Engineer: The target is the bacterial stress response translation initiation inhibitor YciH: MAKNSRLVYSSDTGRVPQPKKQAAAPTGDGIARVRREKKGRGGKTVTTISGLRLSAAELKTLASELKRKCGSGGSVVDGVIEIQGDKVDVVLAELAKRDYQAKRAGG

The starting binder is a 117-residue nanobody, numbered sequentially along its chain: EVQLVESGGGLVQPGGSLTLSCAASGFTFSKYRMAWYRQAPGKKRELVAFIYRSGIANYMDSVKGRFTISRDNAKNSVYLQMNSLRAEDTAVYYCAAGLRGGPFDSWGQGTLVTVSS

The two are predicted to dock like this:
Amino acid sequence: MAKNSRLVYSSDTGRVPQPKKQAAAPTGDGIARVRREKKGRGGKTVTTISGLRLSAAELKTLASELKRKCGSGGSVVDGVIEIQGDKVDVVLAELAKRDYQAKRAGG
Amino acid sequence: EVQLVESGGGLVQPGGSLTLSCAASGFTFSKYRMAWYRQAPGKKRELVAFIYRSGIANYMDSVKGRFTISRDNAKNSVYLQMNSLRAEDTAVYYCAAGLRGGPFDSWGQGTLVTVSS
């Protein structure tokens, strides 16, 4: 169903856009929670960062910097940054450099 | 109360340069993240660049390599050096401030940048 005017041939790549999840508004108490998690059926390890009160644009740029510093892939889903692998310590250090309050959540 | 006053906008030819300034008052400047946003006619306001208290800067892809954000905490000022300007950079540019961990919620009145032959 290719009904959206921003689909494959849109200005960003010629792609016809599919319906997108609405970007999360800034939410949370502003304290980053950095957690190692297992994700998906295969149980792949990811590091998640939640609780920051940032706009979608700010989250995207922060995620890009964190991916670069961690040397791994990642994405932003529903206001949560996901970084492939167990990168909790690197993420905490990078957040501290940016004056975010952050804590390790979970194990 | 937070006050942000932008200046330095104007008319410039493609390929030219401008420096925008934002003077801040009414708050402890060194505790804030500072940002530049822009809004072109008929478009949503969009983030251009922001700078942390520490001086670490982030840029949107469309301006990376051409624009530089900087801050001078002693002068309570933030700057946007804009080089290699293009017609699509034409917009009203806004200075914004936000406490760390929070949104950019304080805004200036804007300064117009027009890039045209």
């Amino acid at each position: 169903m290719a009904k959206n005017s921003r689909l494959v041939y849109s200005s960003d790549t010629g792609r016809v856009p599919q319906p997108k999840k609405q970007a999360a508004a800034p939410t949370g108490d502003g304290i980053a929670r950095v957690r190692r998690e297992k994700k998906g059926r295969g149980g792949k390890t990811v590091t998640t960062i939640s609780g920051l009160r940032l706009s979608a644009a700010e989250l995207k740029t922060l995620a890009s910097e964190l991916k670069r510093k961690c040397g791994s892939g990642g994405s932003v889903v529903d206001g949560v940054i996901e970084i492939q692998g167990d990168k909790v310590d690197v993420v905490l250090a990078e957040l501290a450099k940016r004056d975010y309050q952050a804590k390790r959540a979970g194990g | 109360e937070v006050q942000l006053v932008e200046s330095g906008g104007g008319l410039v030819q493609p390929g030219g340069s401008l420096t925008l300034s934002c003077a801040a008052s009414g708050f402890t400047f060194s505790k804030y993240r500072m940002a530049w946003y822009r809004q072109a006619p008929g478009k949503k306001r969009e983030l251009v660049a922001f700078i942390y208290r520490s001086g670490i800067a982030n840029y949107m892809d469309s301006v990376k390599g051409r624009f530089t954000i900087s801050r001078d905490n002693a002068k309570n000022s933030v700057y946007l050096q804009m080089n290699s300007l293009r017609a699509e950079d034409t917009a009203v540019y806004y200075c914004a401030a936000g406490l760390r961990g929070g949104p950019f919620d304080s805004w200036g009145q804007g300064t117009l940048v027009t890039v045209s032959s």

What does the site look like?

Analyst: On the target, helices supply A57, E58, T61, L62, E65, K97 and R98, while loops supply D29, G30, L52 through S55, and D99 through Q101. The starting nanobody has no reliable placement on the target. All structures and binding effects here are computed, and none has been measured.

Engineer: Would R33→Y, in the binder's CDR1, be worth keeping?

Analyst: No, predicted binding declines. An aromatic ring replaces a positive charge, but neither complex is certain enough to show why that matters.

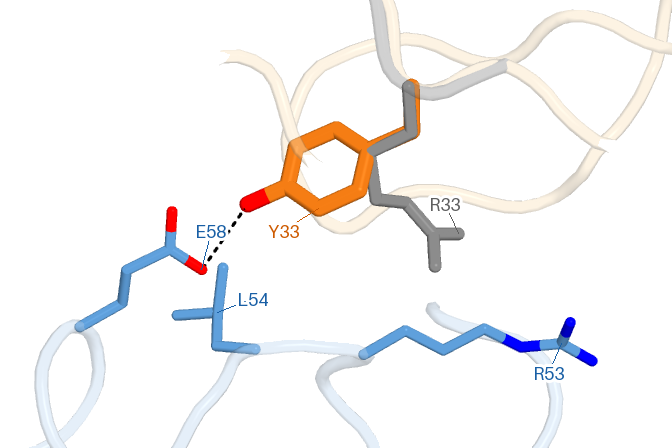
R33→Y is overlaid near target R53, L54 and E58, with the old side chain gray, the new one orange and target residues blue. These views use one predicted model apiece and draw its polar contacts as dashes; the description keeps to bonds found in a majority of the models.

Engineer: What is the net effect of R33→H?

Analyst: A predicted loss, again without a dependable pose. Both ring replacements fare worse, suggesting that arginine's charge or reach is useful.

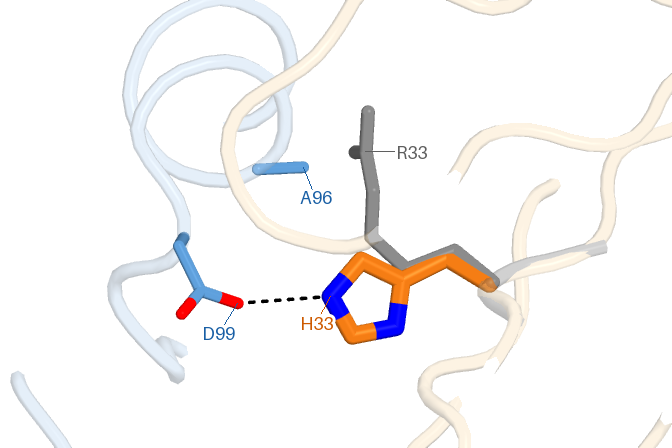
R33→H is overlaid near target A96 and D99.

Engineer: Does pairing the binder's R53→E in CDR2 with P103→L in CDR3 disrupt association?

Analyst: Yes, modelled association weakens. One mutation reverses a charge and the other loosens the backbone, but their effects cannot be separated.

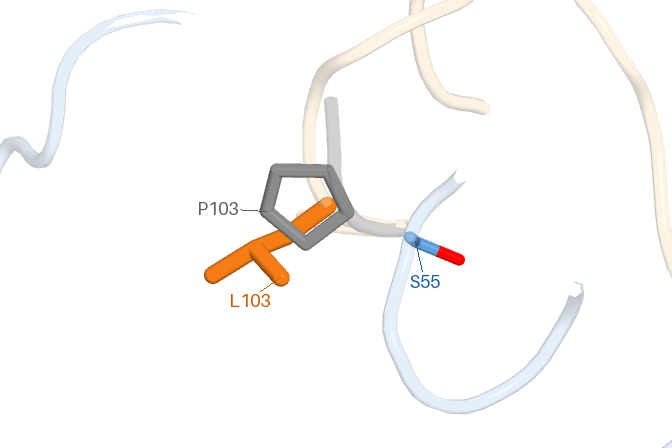
P103→L is overlaid near target S55.

Engineer: What affinity change is expected from P103→G with F104→Y, both in CDR3?

Analyst: None to speak of. Extra flexibility and a hydroxyl leave the placement unresolved, and neither mutation is carried forward.

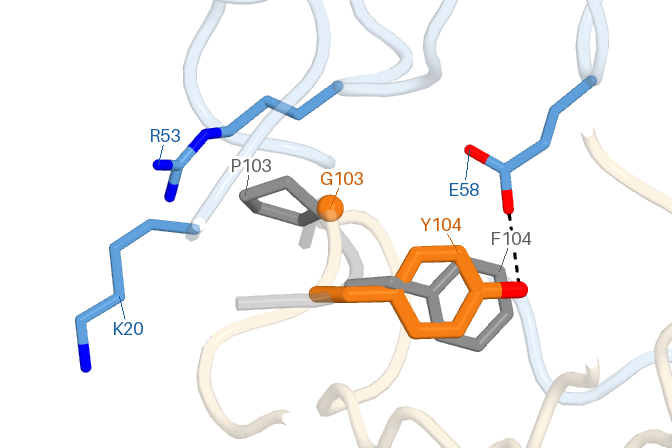
P103→G and F104→Y are overlaid near target K20, R53 and E58.

Engineer: True or false: S54→E in CDR2 with G101→V in CDR3 would favor binding.

Analyst: False; the pair is predicted to disfavor it. It adds a negative charge and a branched side chain, with no trustworthy contacts to explain the loss.

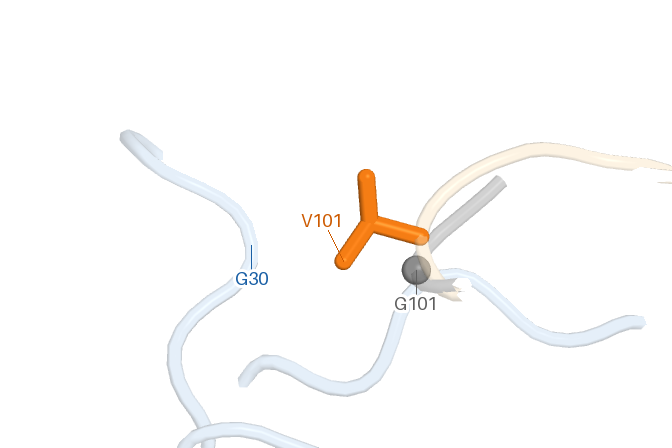
G101→V is overlaid near target G30.

Engineer: Is binding enhanced by K31→D in CDR1 with G102→S in CDR3?

Analyst: No, predicted binding is essentially unaltered. Reversing that charge and adding a small polar group yields no settled pose, so the start remains the running best.

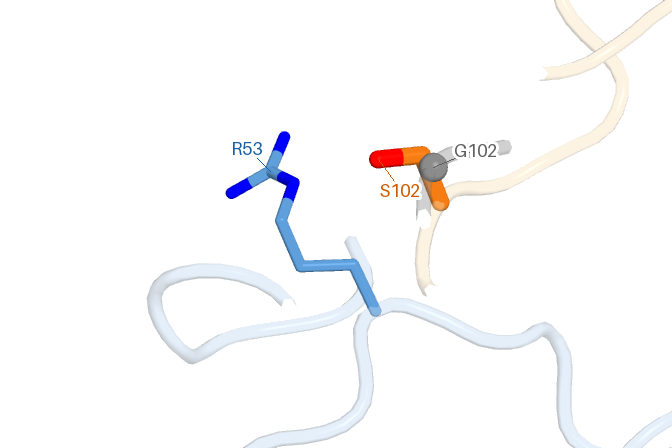
G102→S is shown near target R53.

Engineer: Would Y52→D in CDR2 be worth adopting?

Analyst: No, computed binding declines. A short acid replaces a broad aromatic surface, which may cost packing, though the geometry is uncertain.

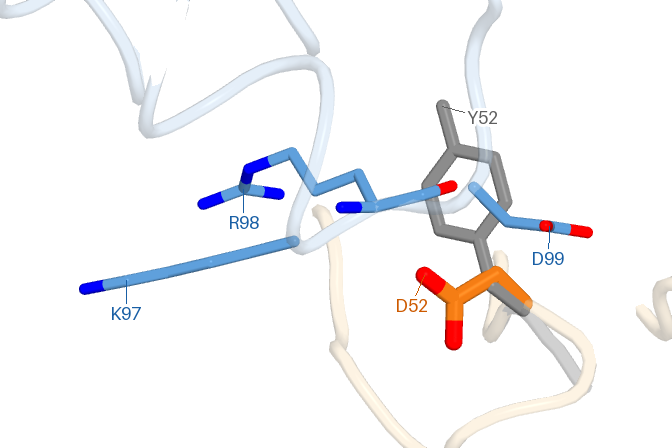
Y52→D is overlaid near target K97, R98 and D99.

Engineer: What is the net effect of R100→P with G102→Y in CDR3?

Analyst: A large predicted gain, and this candidate becomes the running best. The nanobody now has a credible pose. Its P100 rests against target D99 and Y100, while its Y102 hydrogen-bonds to the backbone of target D29 and lies against target G30 and R53.

Proline may restrain the loop, and tyrosine offers a ring and a hydroxyl where glycine has no side chain. Simply removing the long arginine could also help. Since the mutations arrive together, neither gets sole credit.

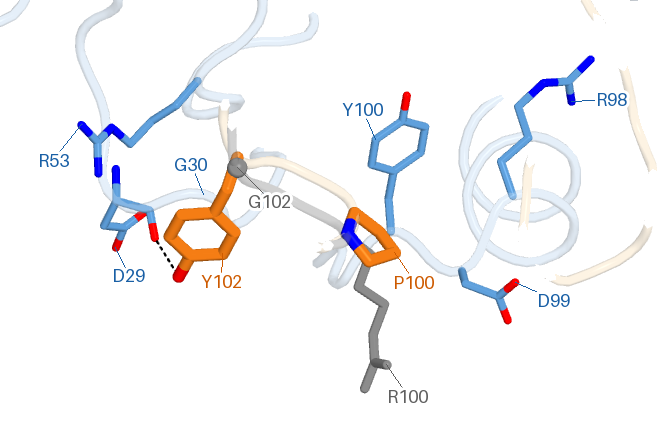
R100→P and G102→Y are shown with target D29, G30, R53, R98, D99 and Y100.

Engineer: Does Y102→H with P103→E disrupt association?

Analyst: Yes, severely, in the prediction. The pose shifts, and H102 loses the hydrogen bond to target D29, only grazing it and nearby residues. Where P103 packed against target R53, E103 makes a backbone-to-backbone hydrogen bond with it and contacts target L54. These new contacts apparently fail to replace what the tyrosine and proline provide.

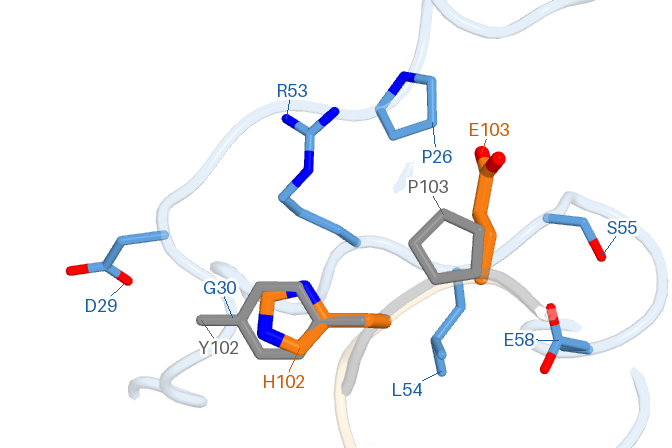
Y102→H and P103→E are shown with target D29, G30, R53, L54 and E58.

Engineer: What is the expected affinity change for G101→D?

Analyst: A large decrease. Binder G101 forms a backbone-to-backbone hydrogen bond with target R53, and with aspartate the binder can no longer be placed reliably. That close approach may leave little room for a side chain, or need a conformation that favors glycine. The earlier loss with the pair containing G101→V fits either reading.

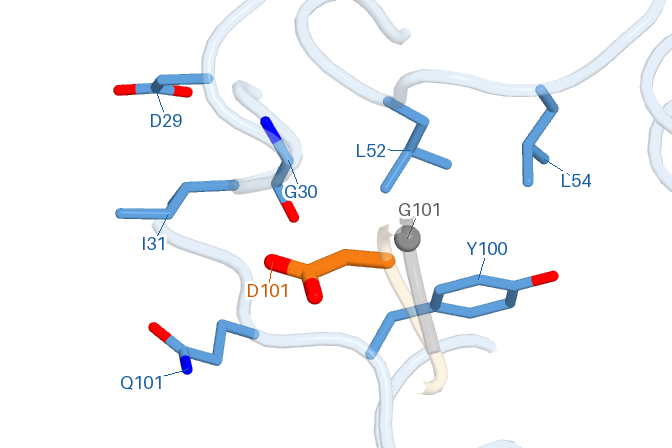
G101→D is laid onto the earlier pose near target D29, G30, L52, L54 and Y100.

Engineer: True or false: Y102→D with P103→E would favor binding.

Analyst: False; it is predicted to disfavor binding strongly. The running best uses these positions to contact target D29, G30 and R53, whereas this candidate has no dependable pose. Both rings are gone, and the new acids may be repelled by target D29 and E58 despite the nearby arginine.

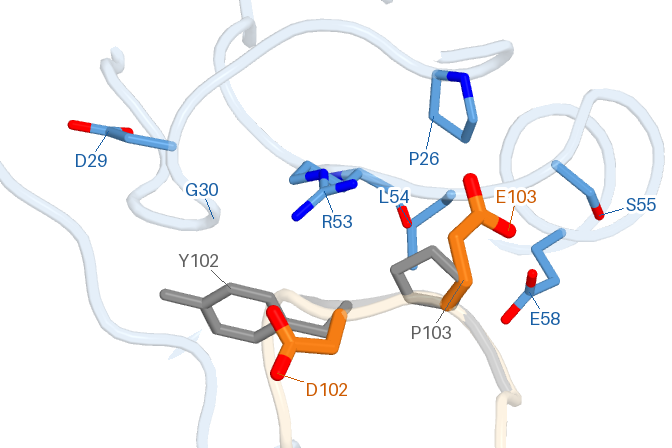
Y102→D and P103→E are laid onto the earlier pose near target D29, G30, R53 and E58.

Engineer: Is binding enhanced by P103→W alone?

Analyst: No, modelled binding is greatly diminished. Tryptophan still packs against target R53 and even adds a backbone hydrogen bond to it, so the contacts do not explain the loss. The pose shifts, perhaps because the loop needs proline's compact, constrained shape.

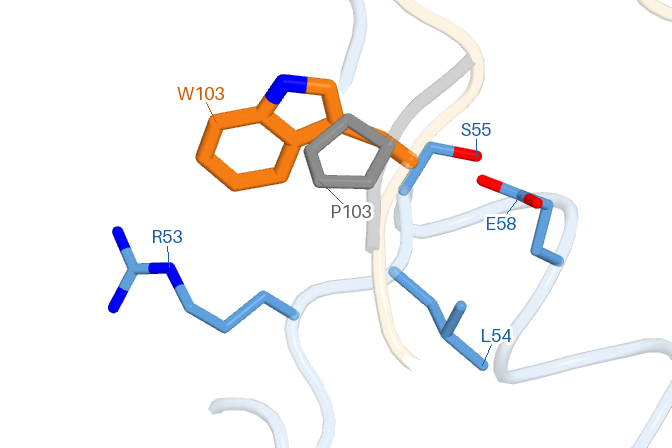
P103→W is overlaid near target R53, L54, S55 and E58.

Engineer: Would I56→L in CDR2 with Y102→F be worth keeping?

Analyst: No, predicted binding declines. Binder I56 touches target K97 and R98, but in the shifted pose L56 retains only R98. F102 packs against target D29, G30 and R53, yet lacks the hydroxyl and loses the bond to the D29 backbone. Either loss could contribute.

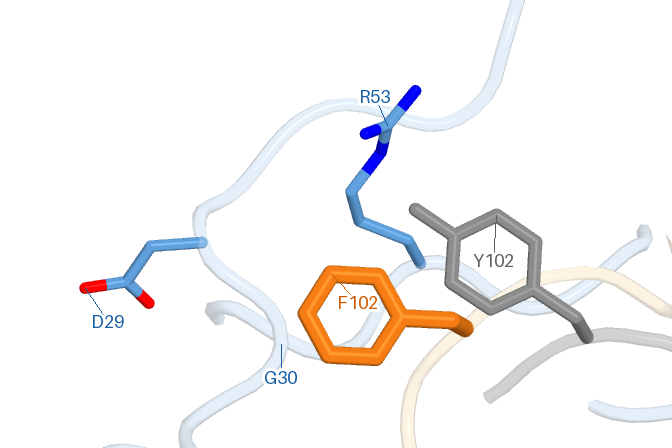
Y102→F is shown with target D29, G30 and R53.

Engineer: What is the net effect of P100→A?

Analyst: A predicted gain, making this the running best. Alanine touches the same target residues as proline, D99 and Y100, so no new partner there accounts for it. The pose shifts, and a less constrained backbone may let the loop settle better. Proline's rigidity therefore seems unnecessary here, and a small side chain appears to be enough.

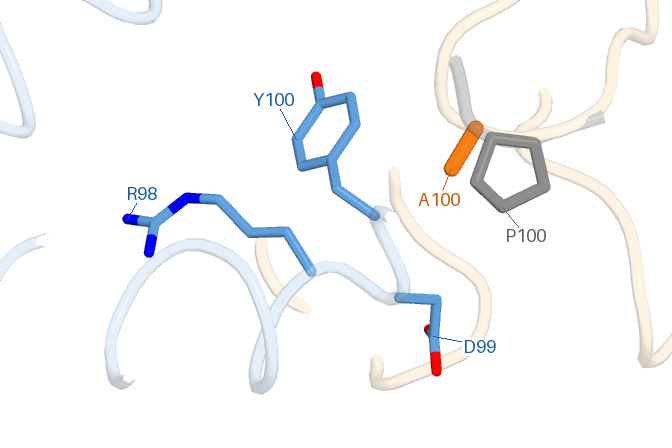
P100→A is overlaid near target R98, D99 and Y100.

Engineer: Does R33→E with Y52→K disrupt association?

Analyst: Yes, predicted association suffers greatly. In the running best, binder R33 forms a salt bridge with target E58, and binder Y52 packs against target R98 and Y100 while hydrogen-bonding to the latter. The candidate has no reliable placement. Its glutamate would face an acid and its lysine an arginine, so repulsion is plausible at both spots. These contacts also offer a reason why the earlier single mutations at 33 and 52 fare worse.

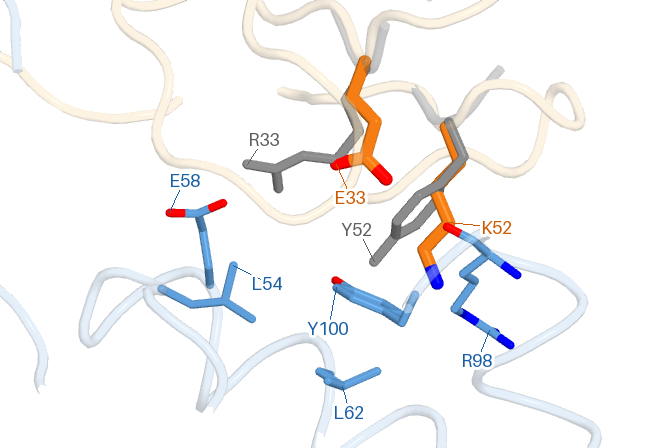
R33→E and Y52→K are laid onto the earlier pose near target L54, E58, L62, R98 and Y100.

Engineer: What affinity change is expected from F104→Y alone?

Analyst: An increase, and the mutation is kept. The ring still packs against target E58, and tyrosine adds a hydrogen bond to it, a natural pairing of hydroxyl donor and acidic acceptor. The pose shifts, bringing the binder's framework L47 and CDR2 F50 against E58 too. The same mutation gives no gain earlier alongside P103→G, possibly because glycine offsets it or because that binder lacks a settled pose.

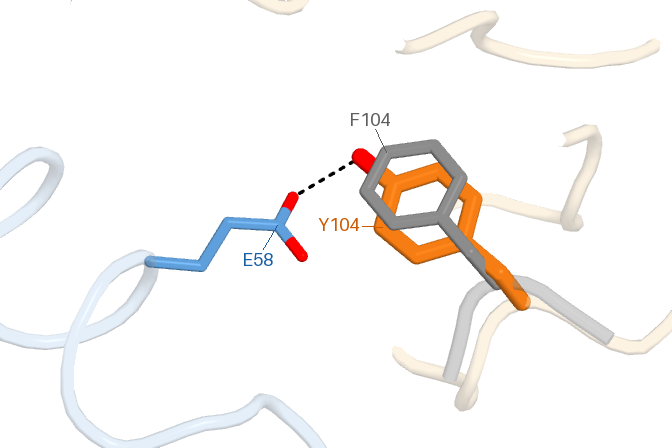
F104→Y is shown with target E58.

Engineer: Which design is best overall?

Analyst: That last candidate, which differs from the start by R100→A, G102→Y and F104→Y. It has a confidently modelled interface and far better predicted binding. Its sequence is: EVQLVESGGGLVQPGGSLTLSCAASGFTFSKYRMAWYRQAPGKKRELVAFIYRSGIANYMDSVKGRFTISRDNAKNSVYLQMNSLRAEDTAVYYCAAGLAGYPYDSWGQGTLVTVSS

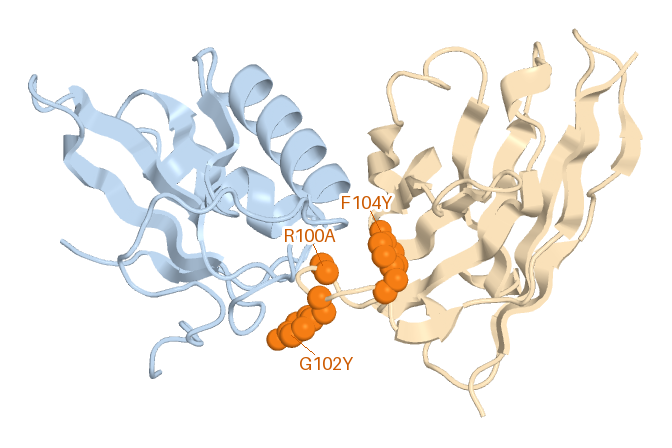
The final complex shows the target in pale blue and the binder in pale orange, with side chains that differ from the start as orange spheres.

Engineer: What does this target want from a binder?

Analyst: The predictions favor a CDR3 that combines compact residues with tyrosines. Alanine at 100 fits against target D99 and Y100, glycine at 101 bonds to the backbone of target R53, and proline at 103 packs against that same residue. Tyrosines at 102 and 104 both pack and hydrogen-bond, reaching the target's D29 backbone and E58 respectively.

Elsewhere they favor complementary charges, with binder R33 bridging to target E58 and binder R53 to target D99, plus tyrosine at 52 against target R98 and Y100. Binder S54 bonds to the backbone of target K97, and binder I56 covers target K97 and R98, although positions 53, 54 and 56 are only ever changed in pairs. Binder L47, F50, N58 and M60, none of them varied, pack along target A57, E58 and T61.

The predictions argue against replacing the binder's R33 or Y52, adding a side chain at 101, placing tryptophan at 103, or introducing acids across 101 to 103.